Binder design at the valine and glycine loop of BgtE-5889

A valine followed by two glycines, in a loop between two strands, is the landmark of this site on BgtE-5889, a protein from the powdery mildew fungus Blumeria graminis. The binder is a helical miniprotein of 67 residues. Every structure here is predicted, and every verdict on binding is drawn from those predictions, without measurement.

Target sequence: MRSANLASLSLFFGFLILESAADYVCSGGTRIPDNDVEARANQIYSRGVSLNASRTPGQDRVEDIEFDGDADSGDLAFTGDFYPQITSSGTYKITVDYPSKKILLLETTVFVGGNIVVNCKKH

Starting binder: MSLEEIREKIKLLFEAILFREKFDVELIKEDYDRFKKNNPEYTEEIKELFKKYYKEYKKEFERQQNQ

Modelled complex:
């Protein structure tokens, strides 16, 4: 008999639900709360969807959103500036996938006599 | 730029390299050439710092990839 025990299912769901929030760690040791990155990513996504409706295919930028690709190709992403509250300095950009809303990149620029762009790492 | 500032920036560079997708020798050589071009009076000091940090940070990069 393959009947599922409801008590066992509840315990199993309890283990599956436990996903701790992570921080993004950037060069120089800056830690940016995952919630702050997600909040900005959602803003970028919503704005990217809105601006894309009037965008000419192949147009790289409309207002404050950079576009990579087109919906027809199946490769469309939105990039916008991010100003995390934890730091007053540095340059950050978030790239978000359409239509999944997945955060593809959080980039920061490191000044070392020239500018180096690197990805922050989600922990 | 003073030698002290150059030392600090080369260290910051290699710390940033740990955040790159791969430990790319060609990109690191571009960084090295930029430091030499912008600071020709310290060419030998820059060379020795790059040799030191390349060795140390390659090991650290590989360690982090195995976590």
């Amino acid at each position: 008999m393959r009947s599922a025990n409801l008590a066992s299912l509840s315990l199993f769901f309890g283990f599956l639900i436990l996903e701790s929030a992570a921080d993004y760690v950037c060069s120089g040791g800056t830690r940016i709360p995952d919630n702050d990155v997600e909040a900005r990513a959602n803003q970028i996504y919503s704005r990217g969807v809105s601006l894309n409706a009037s965008r000419t295919p192949g147009q790289d930028r409309v207002e404050d959103i950079e576009f990579d690709g087109d919906a027809d190709s199946g490769d469309l992403a939105f990039t916008g500036d991010f100003y995390p509250q934890i730091t007053s300095s540095g340059t950050y950009k978030i790239t978000v996938d359409y239509p999944s809303k997945k955060i593809l990149l959080l980039e920061t620029t490191v000044f070392v006599g020239g500018n180096i762009v690197v990805n922050c790492k989600k922990h | 730029m003073s030698l002290e500032e150059i030392r600090e920036k080369i260290k910051l560079l290699f710390e940033a390299i740990l955040f790159r997708e791969k430990f790319d020798v060609e990109l690191i050589k571009e960084d090295y050439d930029r430091f030499k071009k912008n600071n020709p009076e310290y060419t030998e000091e820059i060379k020795e710092l790059f040799k030191k940090y390349y060795k140390e940070y390659k090991k650290e990069f590989e360690r982090q990839q195995n976590q």

That valine is the target's Val112. At the start, the binder's first helix rests Lys9 and Leu13 against it, Ala16 against Val110, and Phe19 against a patch around Cys26 and Val118. Its second helix reaches Gly114 through Arg34. Replacements are always in the binder, and each design is built from and compared with the best so far, called the reference.

The first design changes lysine 9 to phenylalanine and glutamine 64 to phenylalanine. Lys9 packs against the target's Val112, while Gln64, in the third helix, grazes its Lys121. By the model, this design is far less likely to bind, and it has no reliable pose. Rigid rings may fit poorly where flexible polar chains sat, but neither can be blamed individually.

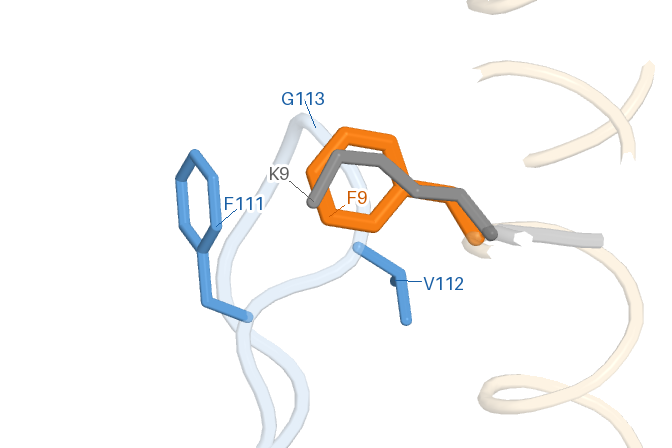
Lysine 9 to phenylalanine, overlaid on the earlier pose near Val112, with the old side chain gray, the new one orange and target residues blue. These views use one predicted model apiece and draw its polar contacts as dashes; the text goes by what most predictions agree on, which may be fewer bonds.

The next design changes lysine 9 to arginine, at the same contact with Val112. Predicted affinity increases greatly, and this becomes the reference. Arg9 keeps the packing and hydrogen bonds to the valine's backbone, probably helped by its reach and its broad guanidinium group. Elsewhere, the binder's Arg20 bonds to the target's Val117 backbone and Glu21 forms a salt bridge with Lys121. Phe19 replaces Leu18 as the backbone partner of that lysine, and Ala16 leaves Val110.

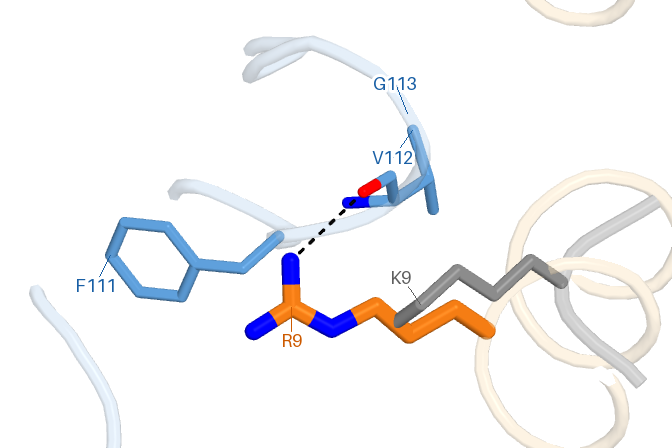
Lysine 9 to arginine, beside the target's Phe111, Val112 and Gly113.

Leucine 13 to lysine comes with arginine 20 to threonine. Leu13 sits on the target's Val112, and Arg20, in the loop after the first helix, bonds to the Val117 backbone. The pair is expected to hurt badly, and the model cannot place the binder with confidence. A charge on a nonpolar contact and a shortened hydrogen bond donor are both plausible causes.

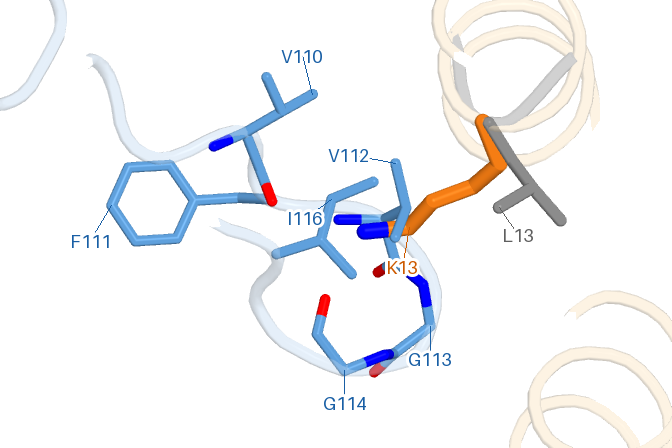
Leucine 13 to lysine, overlaid on the earlier pose near the target's Val110, Val112 and Ile116.

Alanine 16 to proline alters a first-helix residue that lightly touches the target's Ser27, Ile116 and Val118. A much weaker binder is expected, with no dependable pose. Proline lacks the amide hydrogen that a helix uses, so it probably distorts this segment.

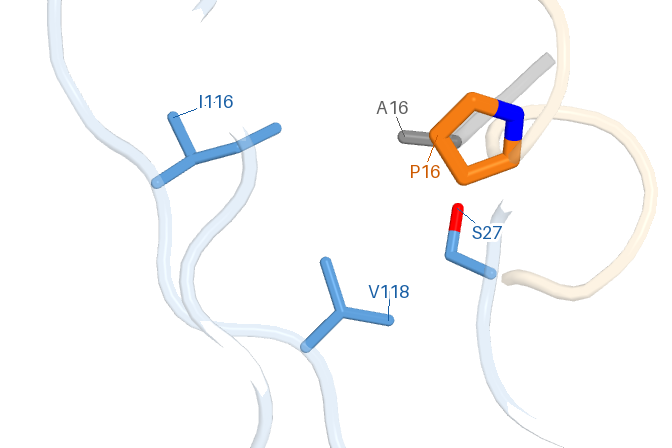
Alanine 16 to proline, overlaid on the earlier pose near the target's Ser27, Ile116 and Val118.

Another design combines leucine 12 to glycine with arginine 20 to methionine. Leu12 brushes the target's Val110, Phe111 and Val112, and Arg20 bonds to the Val117 backbone. Predicted affinity decreases sharply, and the pose becomes uncertain. Glycine may loosen the helix, and methionine cannot supply arginine's hydrogen bond.

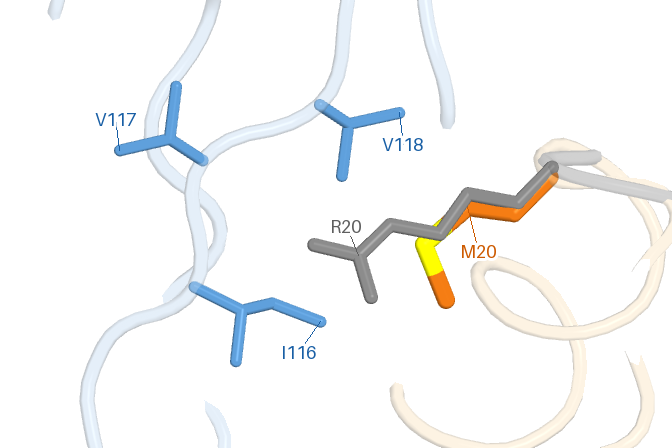
Arginine 20 to methionine, overlaid on the earlier pose beside the target's Ile116, Val117 and Val118.

Leucine 12 to lysine is paired with phenylalanine 19 to leucine. Leu12 has only glancing contacts, whereas Phe19 packs against the target's Val25, Cys26, Ser27, Val118 and Lys121. The model finds binding far less likely and settles on no pose. Losing the ring from so broad a contact is a likely cause, though the added charge could contribute.

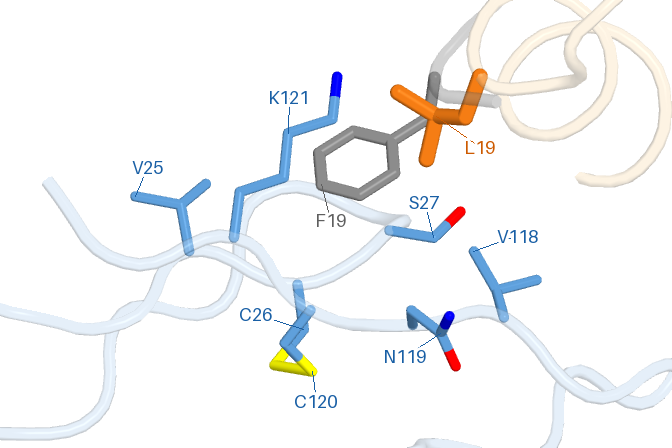
Phenylalanine 19 to leucine, overlaid on the earlier pose near the target's Cys26, Val118 and Lys121.

Leucine 13 to methionine is tried alone, at the contact with the target's Val112. It is expected to hurt greatly, leaving no trustworthy pose. Both side chains are hydrophobic, which suggests that leucine's compact, branched shape matters here.

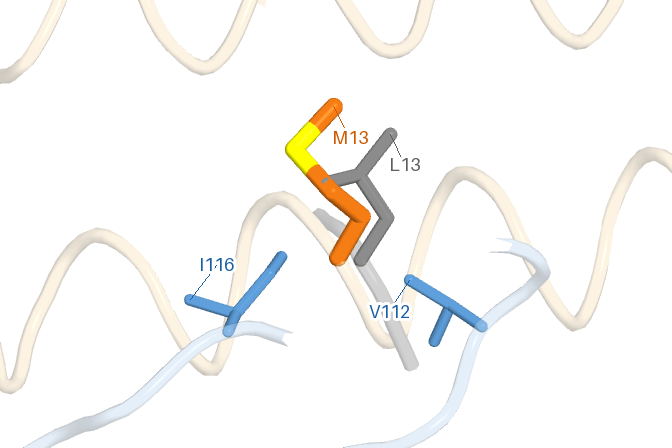
Leucine 13 to methionine, with the target's Val112 and Ile116.

Arginine 9 to histidine accompanies glutamate 21 to lysine. Arg9 packs and bonds at the target's Val112, and the loop residue Glu21 pairs with Lys121. The result is expected to be a far weaker binder, and its placement is unresolved. Histidine may be too short to reach the backbone, while the new lysine could repel Lys121.

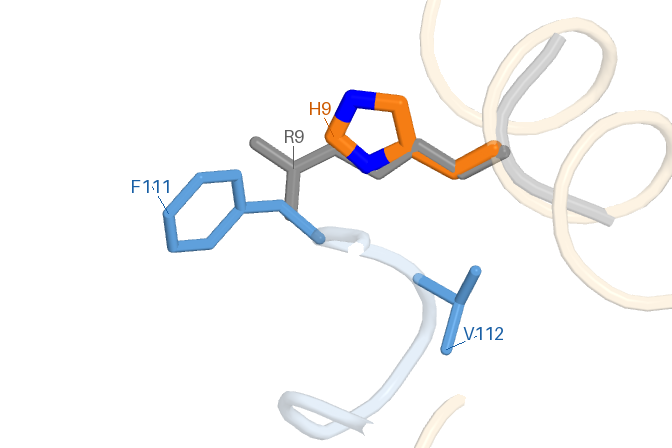
Arginine 9 to histidine, overlaid on the earlier pose near the target's Phe111 and Val112.

Leucine 13 to glutamine and arginine 20 to aspartate revisit the contacts with the target's Val112 and Val117 backbone. Predicted affinity falls steeply, with no convincing pose. Glutamine makes a nonpolar contact polar, and aspartate is short and normally cannot donate a hydrogen bond, so either could be responsible.

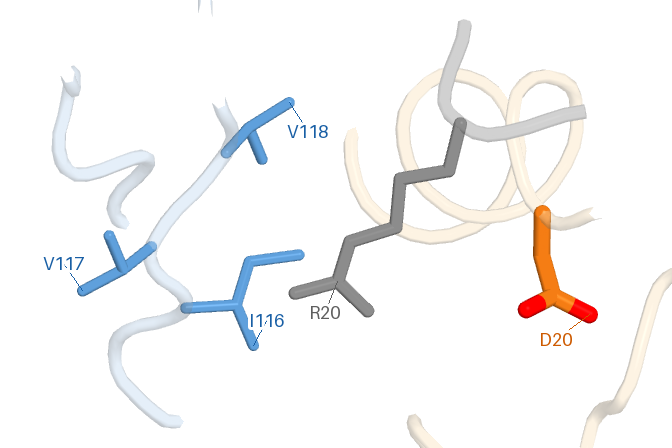
Arginine 20 to aspartate, overlaid on the earlier pose beside the target's Ile116, Val117 and Val118.

Arginine 34 to asparagine changes a second-helix residue lying on the target's Gly113 and Gly114. This design is less likely to bind, by the model. Asn34 makes no lasting target contact, the Arg9 hydrogen bond and Glu21 salt bridge disappear, and Phe19 shifts its backbone bond from Lys121 to Asn119. Ala16 and Leu18 regain their starting contacts. In this reference, the long arginine may help hold the binder against the glycines.

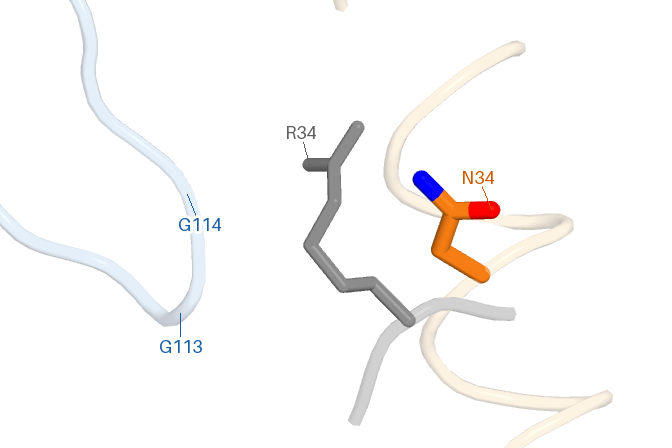
Arginine 34 to asparagine, beside the target's Gly113 and Gly114.

Phenylalanine 19 to leucine now appears by itself, in the patch around the target's Cys26 and Val118. Predicted affinity decreases greatly, and no pose is well supported. This replacement is therefore enough to cause such a drop without the lysine at position 12, probably because leucine covers the patch less fully than a flat ring.

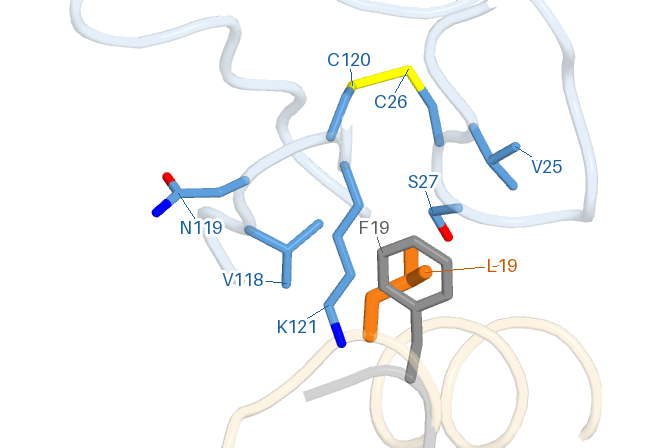
Phenylalanine 19 to leucine, with the target's Val25 to Ser27 and Val118 to Lys121.

Arginine 20 to lysine tests the residue bonded to the target's Val117 backbone. Predicted affinity is about unchanged, and the reference stays. Lys20 packs against Val118 instead, so the hydrogen bond appears dispensable, at least when a long, positive side chain remains.

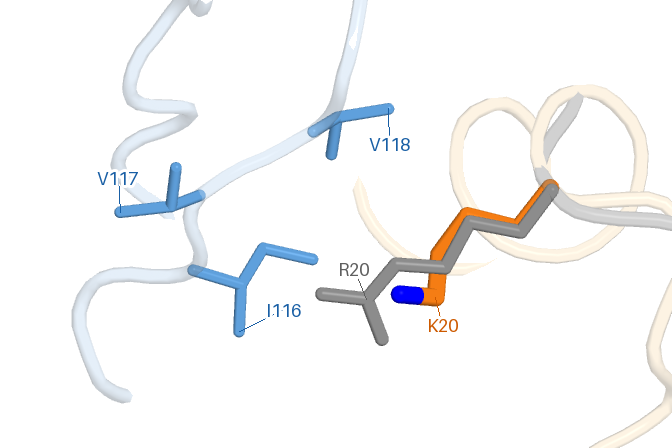
Arginine 20 to lysine, beside the target's Ile116, Val117 and Val118.

Phenylalanine 19 to tyrosine comes with aspartate 31 to tyrosine. Phe19 covers the target's Cys26 patch, and Asp31, in the second helix, bonds to the backbone of Gly113 and Gly114. This design is expected to be a stronger binder and becomes the reference. Tyr19 keeps most of the patch, leaves Val25, and moves its backbone bond from Lys121 to the Asn119 backbone. Tyr31 packs on Val112, Gly114 and Ile116. The binder's Ala16 returns to Val110, and Leu18 and Gln64 bond to Lys121, while the Arg9 hydrogen bond, the Glu21 salt bridge and Arg34's packing on Gly113 are lost. Added nonpolar coverage may outweigh those losses, but neither tyrosine is tested alone.

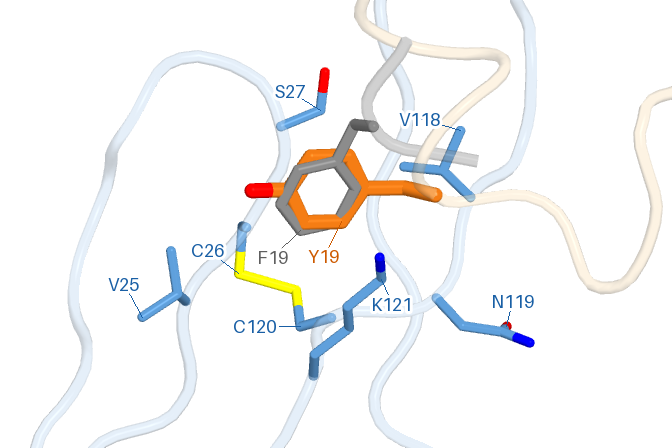
Phenylalanine 19 to tyrosine, near the target's Cys26, Ser27, Val118, Asn119 and Lys121.

Leucine 13 to methionine is then combined with tyrosine 19 to threonine, altering the contacts at the target's Val112 and Cys26 patch. The model rates binding as much less likely and offers no firm pose. This fits the earlier results for methionine at 13 and for removing the ring at 19.

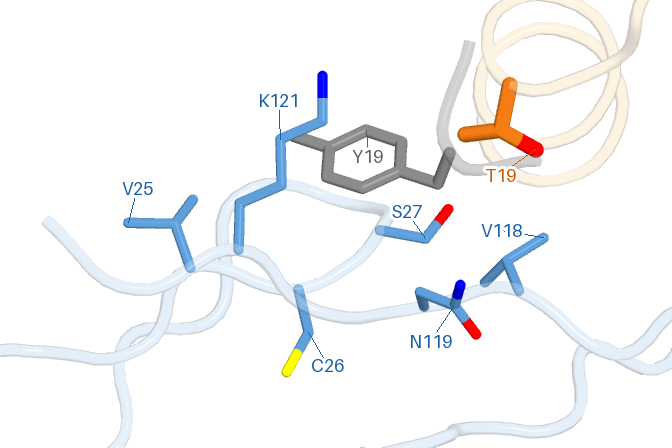
Tyrosine 19 to threonine, overlaid on the earlier pose near the target's Cys26, Val118 and Asn119.

Arginine 34 to lysine is paired with phenylalanine 35 to tyrosine, both in the second helix. Arg34 now only skims the target's Gly113 and Gly114, and Phe35 skims Val112. Predicted affinity increases, making this the reference. Tyr35 packs on Val112 and hydrogen bonds to its backbone, Lys34 has no persistent target contact, and the binder's Arg9 gains packing on Gly113. The new hydroxyl is the likelier source of the gain, although it is not isolated. Arg34 may have become easier to replace once its contact had faded.

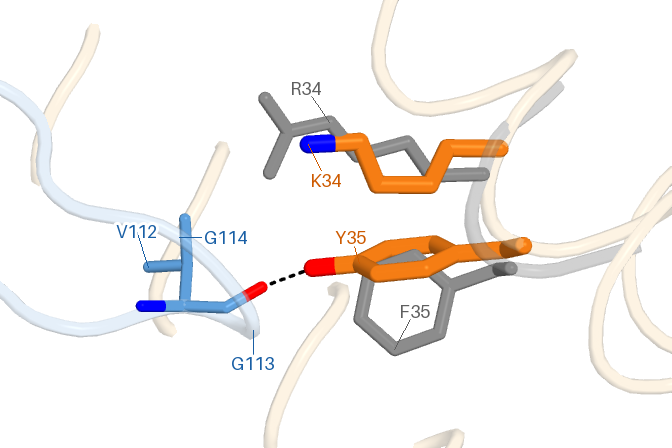
Arginine 34 to lysine and phenylalanine 35 to tyrosine, beside the target's Val112, Gly113 and Gly114.

Leucine 12 to phenylalanine accompanies asparagine 38 to glutamine. Leu12 grazes the target's Phe111 and Val112, and Asn38, in the second helix, has no regular target contact. The pair is expected to make little difference, so the reference stands. Phe12 only brushes Val112 and Gln38 stays clear of the target, suggesting both are peripheral. The binder's Arg9 gains packing on Val112 as Ala16 loses Val110.

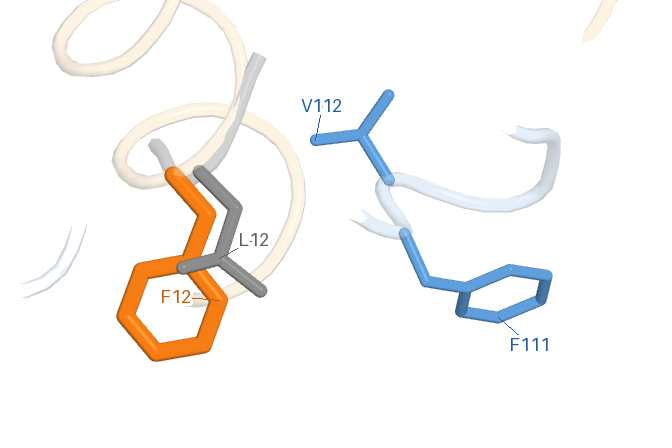
Leucine 12 to phenylalanine, beside the target's Phe111 and Val112.

Leucine 27 to alanine shortens a second-helix side chain that packs on the target's Ile116. A weaker binder is expected. Ala27 makes no sustained contact, and Tyr31 also leaves Ile116, although Arg20 now packs there. The leucine probably both covers the isoleucine and helps seat the neighboring tyrosine.

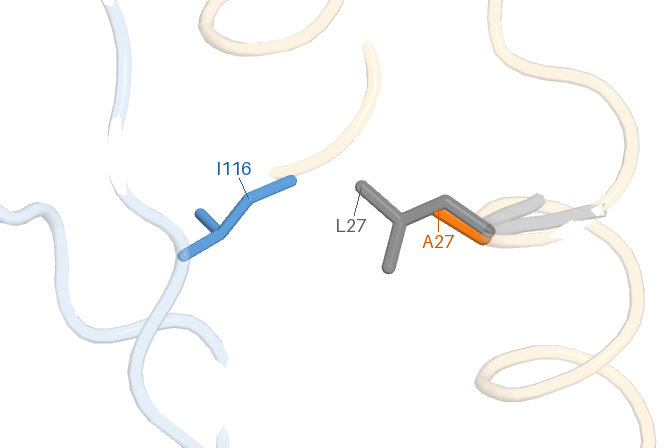
Leucine 27 to alanine, with the target's Ile116.

Leucine 12 to phenylalanine returns with glutamate 30 to lysine. Leu12 lightly touches the target's Phe111 and Val112, while Glu30, in the second helix, keeps no contact with the target. Predicted affinity holds roughly level, and the reference is retained. Phe12 packs on Val110 and Val112, Arg9 adds Val112 and Tyr31 adds Gly113, but Ala16 loses Val110 and Lys30 stays unengaged. The contacts do not fully explain why the added packing brings no gain.

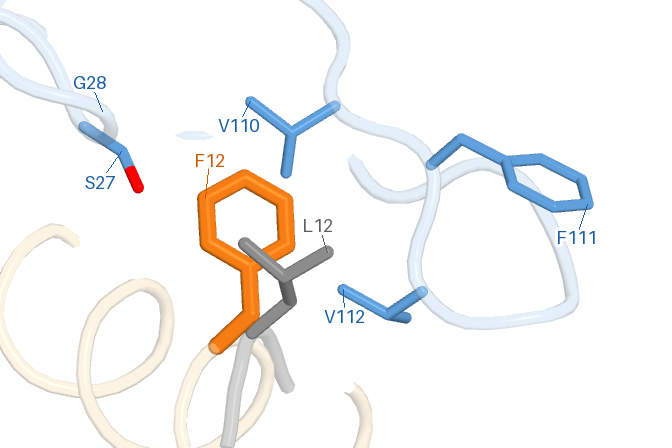
Leucine 12 to phenylalanine, near the target's Val110, Phe111 and Val112.

The best design overall carries lysine 9 to arginine, phenylalanine 19 to tyrosine, aspartate 31 to tyrosine, arginine 34 to lysine and phenylalanine 35 to tyrosine. It is expected to be a far stronger binder than the start, and its interface is predicted with confidence.

Final binder: MSLEEIRERIKLLFEAILYREKFDVELIKEYYDKYKKNNPEYTEEIKELFKKYYKEYKKEFERQQNQ

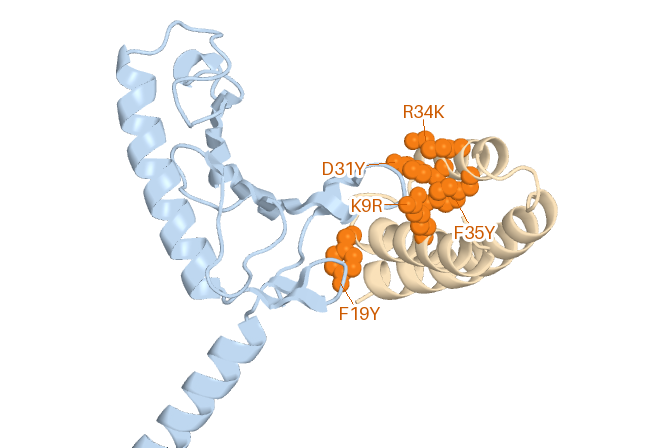
The whole final complex, with the target pale blue, the binder pale orange and the side chains that differ from the start as orange spheres.

The predictions favor a binder that surrounds the target's Val112 loop with packing and offers its backbone a hydrogen bond. That means arginine at binder position 9, leucine at 13, and tyrosines at 31 and 35, though each tyrosine arrives with another replacement. The target's Ile116 favors a substantial nonpolar neighbor such as Leu27, and Val110 is met by the small, helix-friendly Ala16. The patch around Cys26 and Val118 favors an aromatic ring at 19, with the binder's Leu18 and Tyr19 backbone bonding to Lys121 and Asn119, and Gln64 also reaching Lys121. Position 20 accepts arginine or lysine, while 12, 30 and 38 tolerate the replacements that keep predicted affinity level.

The clearest things to avoid, by the model, are methionine at 13, proline at 16, leucine at 19 and alanine at 27, along with asparagine at 34 while arginine there still lies on the glycines. Polar residues at 13, rings at 9 and a lysine at 21 facing the target's Lys121 are also suspect, but that evidence comes only from paired replacements.